Interviewer: The target is the FimD/PapC N-terminal domain-containing protein from Providencia hangzhouensis: MVGNNVTPGKYFLNLNVGDGFIRNVSIEFKQSNDKKVIACFTKEIVSLIPFNKDTQEKINLSKINDNECIHIDKYINNFSYNVDLSKLTLTLSIPQIYLNSIRLTLASENDWDDCISVL

The starting design is a 64-residue minibinder: SEMSEENKAIMRENEELERKYGVGAEYKKSPEARRINMEIMRRFNAETLRKHAEYQRQQGAASQ

Predicted structure:
């Protein structure tokens, strides 16, 4: 589910991509005119996402102002995000085809599944 | 500046946490780092979370 039920304001949240924690970020949520509150993904925040080279070139952060909100969904398909204020997390859902999969694989918790292989 | 002196100090605490425990997967492997991280996050977000809770009360009980 896309979680956008936060009041407008600046939050300091654990940024995750999938189940891979990146780092803490300061991010502002802004009121939209249609009663939606949307996250303002700045250039700084987007630069932390482990996009692969092709996706980085598509977004082209060098042409984007520091305080501009980037609409990630304009560059990639099936983007969503969820905020959990009880855990103070911001979790991005990004298809693997846009990411540098080596980093996310190393951060995965699927090692237990490998250890429980059948006979 | 728009950031309070308290929040600037909290940001410095976050930087120290990241220097001591790393970031990402390294950071998550330490229960101590996770506990400190959550305390830092709650302190930084205190005012904004208070406003969020008040907004929810107003929506759930707009007329008392």
């Amino acid at each position: 589910m896309v979680g956008n039920n936060v009041t407008p304001g600046k939050y300091f949240l654990n940024l995750n991509v999938g189940d891979g924690f990146i780092r803490n970020v300061s991010i502002e949520f802004k009121q939209s005119n249609d009663k939606k509150v949307i996250a303002c993904f700045t250039k700084e925040i987007v630069s932390l996402i482990p996009f692969n080279k092709d996706t980085q070139e598509k977004i082209n952060l060098s042409k984007i102002n520091d305080n501009e909100c980037i609409h990630i969904d304009k560059y990639i398909n099936n983007f969503s995000y969820n905020v959990d204020l009880s855990k103070l997390t911001l979790t991005l859902s990004i298809p693997q085809i846009y990411l540098n999969s080596i980093r996310l694989t190393l951060a995965s918790e699927n090692d237990w599944d490998d250890c429980i292989s059948v006979l | 500046s728009e950031m309070s002196e308290e929040n600037k100090a909290i940001m410095r605490e976050n930087e120290e946490l990241e220097r001591k425990y790393g970031v990402g997967a390294e950071y998550k492997k330490s229960p101590e780092a996770r506990r400190i991280n959550m305390e830092i996050m709650r302190r930084f977000n205190a005012e904004t979370l208070r406003k969020h809770a008040e907004y929810q009360r107003q929506q759930g009980a707009a007329s008392q």

Where do they meet?

Designer: The binder's third helix lies along the target's K10–N14 strand and against target L88, while its first two helices reach target F12 and F21–N24. All structures and outcomes here are computed, not measured.

Interviewer: Is predicted binding diminished in the N14I+Y55F variant?

Designer: Yes, diminished. Binder N14 originally rests on target F12 and hydrogen-bonds to target N24, while binder Y55 contacts target T7. Both edits remove polar groups, but with no reliable pose, the cause is unclear.

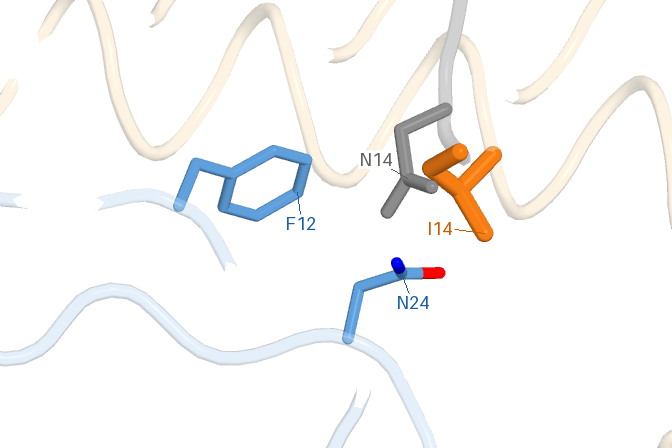
N14I beside target F12 and N24, with the old side chain gray, the new orange and the target blue. Here and below, any dashes link polar atoms that lie close in one sampled model; some don't hold up in repeat predictions, and the text doesn't count them.

Interviewer: How does E6I fare?

Designer: About equally, by prediction. Neither side chain holds a target contact from this first-helix position, so the starting design stays.

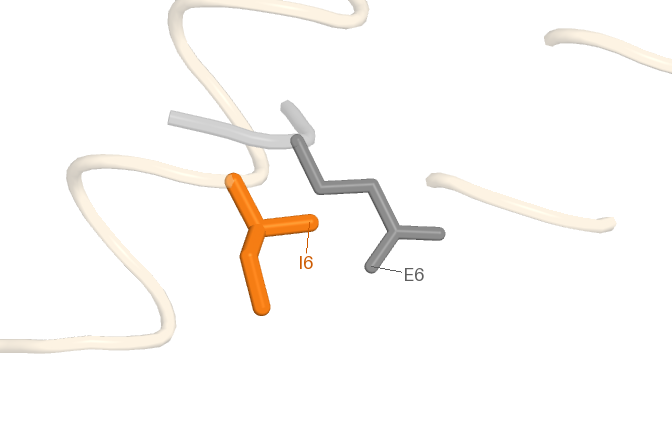
E6I, with no target residue close enough to draw.

Interviewer: Does M38E+M41Q raise, lower or preserve predicted binding?

Designer: It raises it, giving the best design so far. In the third helix, binder M41 lies against target F12, L13, N14, N24 and L88. Glutamine keeps F12 and L88 and adds hydrogen bonds to target N14 and the F12 backbone, plausibly suiting an exposed strand. Binder E38 retains target L88 but loses K87. The edits' contributions can't be separated.

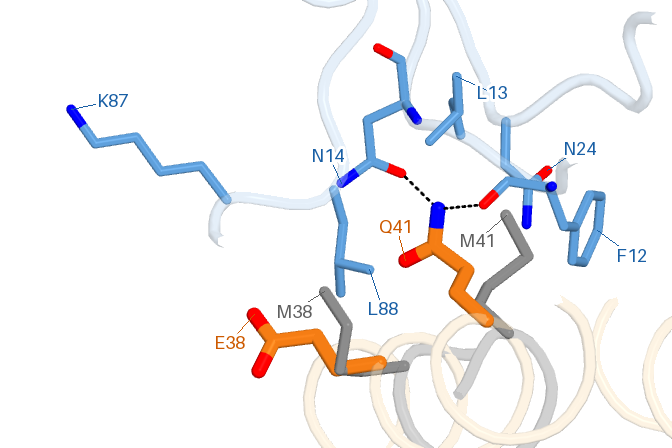
M38E+M41Q among target F12, L13, N14, N24, K87 and L88.

Interviewer: Is A25E stronger or weaker than that design?

Designer: Far weaker, by prediction. The second-helix alanine grazes target F21 and I22, and glutamate yields no dependable pose. There may be no room for a long, charged side chain.

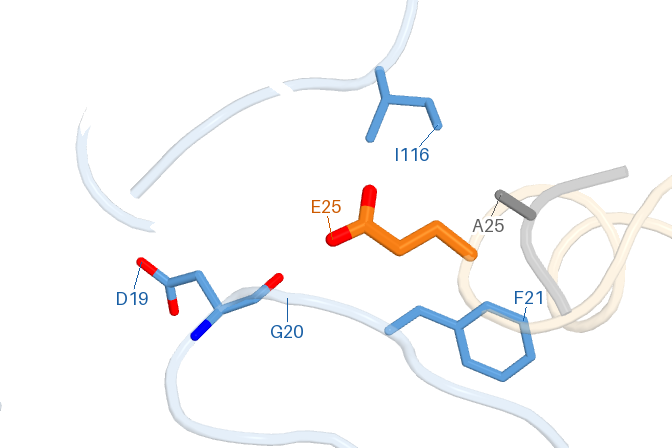
A25E laid onto the earlier pose, near target D19, G20, F21 and I116.

Interviewer: Does G24E+R42N diminish predicted binding?

Designer: Yes. Binder loop residue G24 skims target F21, I22 and R23, whereas glutamate skims only F21. Shortening binder R42 to asparagine nearly removes its contact with target L88. Either could matter.

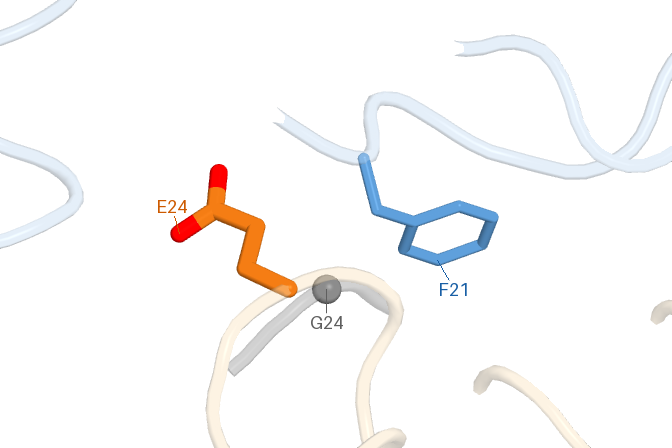
G24E near target F21, with the old binder laid onto the new pose.

Interviewer: How does F44L compare with the best design so far?

Designer: It is predicted to fare far worse. This third-helix ring covers target K10, Y11 and F12. Leucine reaches only F12 and the binder shifts, suggesting that the broad aromatic face helps seat the helix.

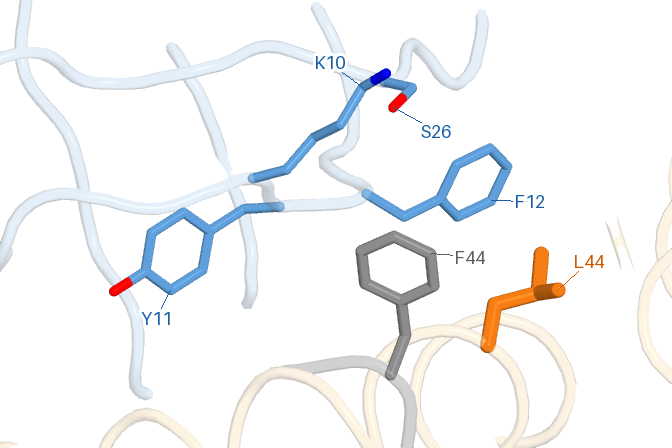
F44L beside target K10, Y11, F12 and S26.

Interviewer: Consider S1K. What happens to binding?

Designer: The edit lowers it in the prediction. The binder's terminal serine lightly touches target K10 and E28. Lysine holds no contact, even with acidic E28, and repulsion from K10 may contribute.

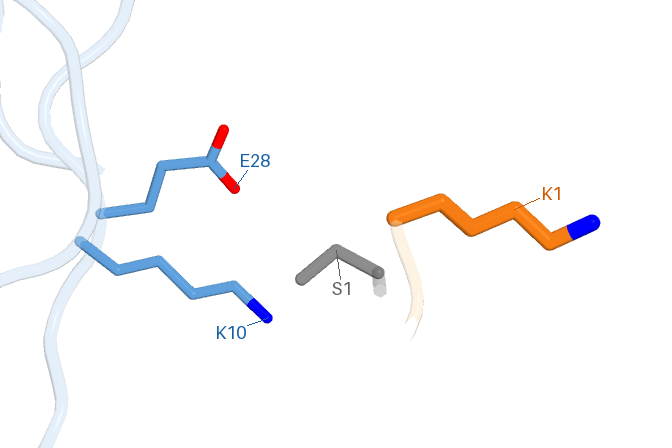
S1K near target K10 and E28.

Interviewer: Is S1F+R42E a stronger or weaker binder?

Designer: Much weaker, as modelled. Binder F1 only brushes target E28. Binder E42 still meets target L88 despite the charge reversal, but neighbouring Q41 loses its bond to the target's F12 backbone. Neither edit can be singled out.

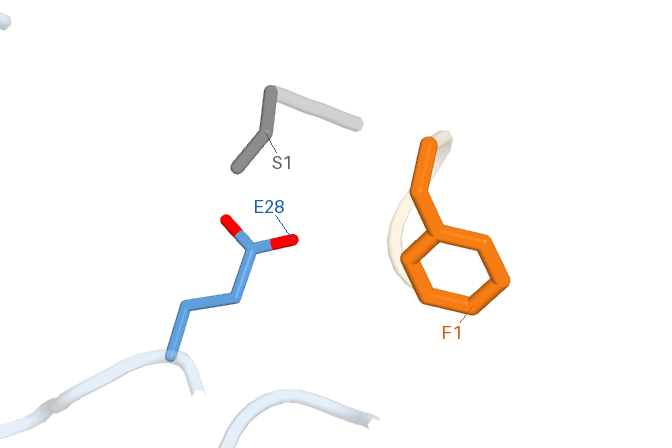
S1F near target E28, with the old binder laid onto the new pose.

Interviewer: Is predicted binding diminished with N14M+R42Y?

Designer: Yes, diminished. Methionine keeps the asparagine's contact with target F12, but tyrosine scarcely reaches target L88, where arginine rests. Binder T48 also loses its bond to the target's K10 backbone, so the cost may extend along the helix.

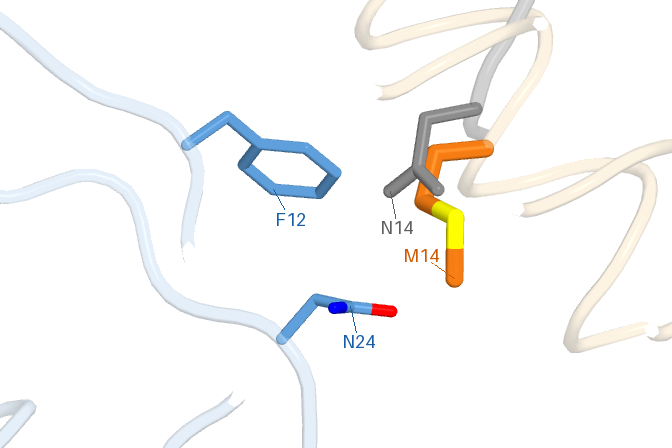
N14M beside target F12 and N24.

Interviewer: How does S30N fare?

Designer: Better, by prediction, and it becomes the best design so far. Neither residue in this binder loop has a lasting target contact, so the interface offers no explanation.

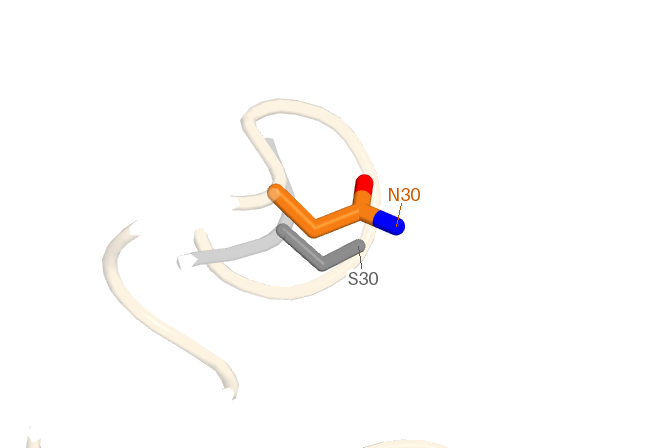
S30N, with no target residue close enough to draw.

Interviewer: Does Q41L+L49R raise, lower or preserve predicted binding?

Designer: It lowers it sharply. Binder L41 nestles among target F12, L13, N24 and L88, but cannot make glutamine's hydrogen bonds to target N14 and the F12 and L88 backbones. Binder L49 sits on target T7 and Y11, whereas arginine just grazes T7. Both losses are plausible causes.

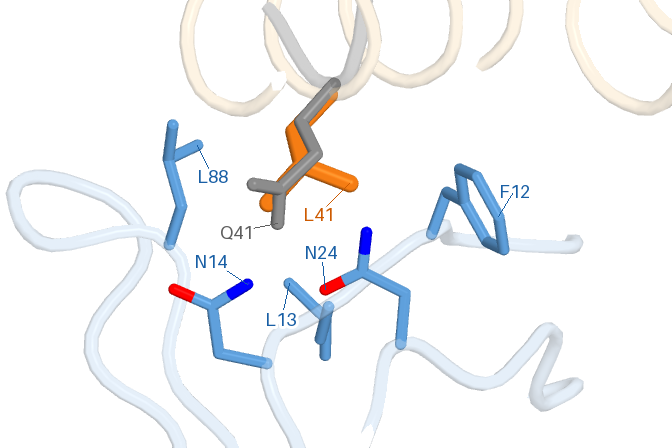
Q41L among target F12, L13, N14, N24 and L88.

Interviewer: Is E38Y stronger or weaker than the best design so far?

Designer: Far weaker in the prediction. Glutamate lies against target L88, but tyrosine hardly touches it. The pose moves and the binder's N-terminus loses contacts with target K10 and E28. The rigid ring probably fits poorly where a flexible chain can settle.

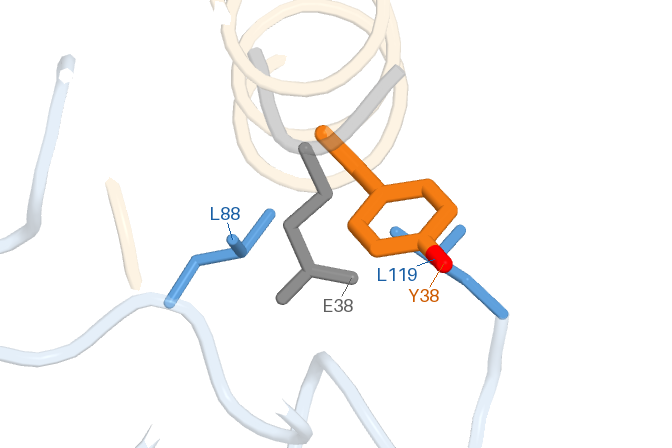
E38Y near target L88 and L119.

Interviewer: Does L49P diminish predicted binding?

Designer: Yes, greatly, and no credible pose emerges. Proline replaces the leucine covering target T7 and Y11 and, lacking a backbone amide hydrogen, probably disrupts the third helix.

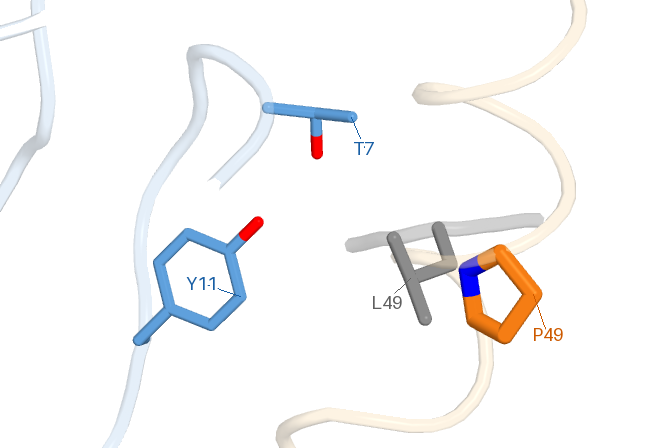
L49P beside target T7 and Y11.

Interviewer: How does the binder's N14H variant fare?

Designer: It is predicted to fare better and becomes the best design so far. Here asparagine contacts only target F12, while histidine also reaches target N24. A compact polar ring may suit this aromatic and amide pair.

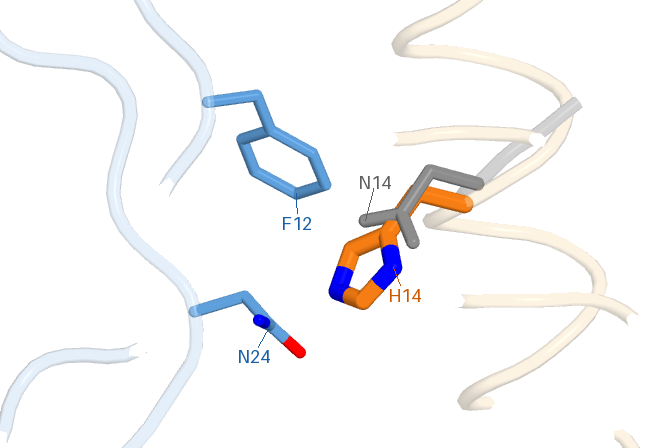
N14H beside target F12 and N24.

Interviewer: Consider E6I+I40L. What happens to binding?

Designer: Predicted binding rises, and both edits carry forward. Binder position 6 remains without a steady contact, and position 40 gives up target F12, so contacts don't explain the gain. E6I's earlier neutrality points toward I40L, though that was in a different background.

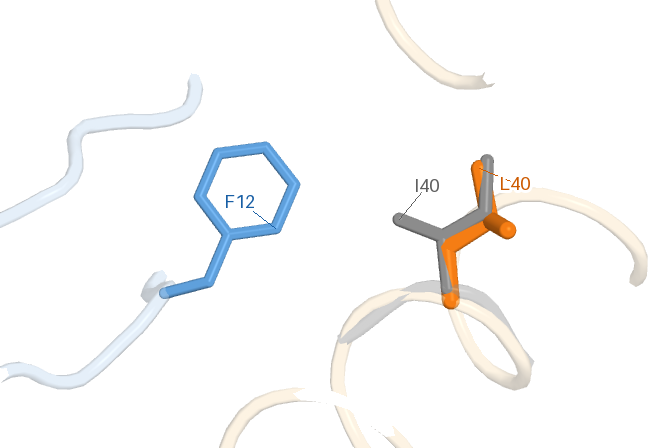
I40L near target F12.

Interviewer: Is H14Y stronger or weaker?

Designer: Weaker, by prediction. Tyrosine keeps histidine's contacts with target F12 and N24, but target R23 loses its salt bridge to binder E18 and its contact with binder V23. The larger ring may nudge those neighbours away.

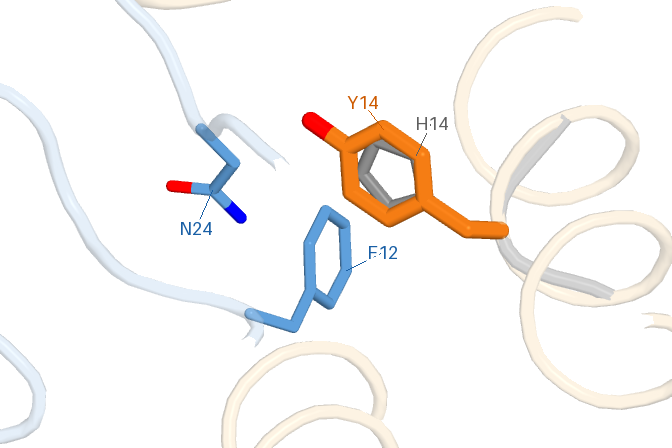
H14Y beside target F12 and N24, with the old binder laid onto the new pose.

Interviewer: Which design is best overall?

Designer: The one carrying E6I+N14H+S30N+M38E+I40L+M41Q, predicted to bind far better than the start, with a confidently modelled interface: SEMSEINKAIMREHEELERKYGVGAEYKKNPEARRINEELQRRFNAETLRKHAEYQRQQGAASQ

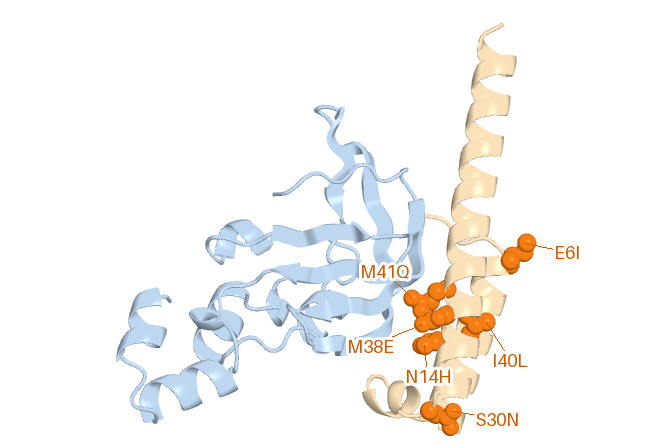
The final complex, with the target pale blue, the binder pale orange and the changed side chains as orange spheres.

Interviewer: What does this target want from a binder?

Designer: The predictions favor an unbroken helix along the target's K10–N14 strand, combining polar and hydrophobic side chains. Binder Q41, N45 and T48 hydrogen-bond to the target's backbone, aromatic F44 covers target K10, Y11 and F12, and L49 covers target T7 and Y11. Long, flexible chains at binder 38 and 42 meet target L88, although the evidence for arginine at 42 comes only from paired edits. Alongside, the predictions favor histidine at binder 14 against target F12 and N24, with binder E18 pairing with target R23.

They also favor keeping binder S1 and A25 small, and avoiding tyrosine at binder 14 or 38, leucine at 44 and proline at 49.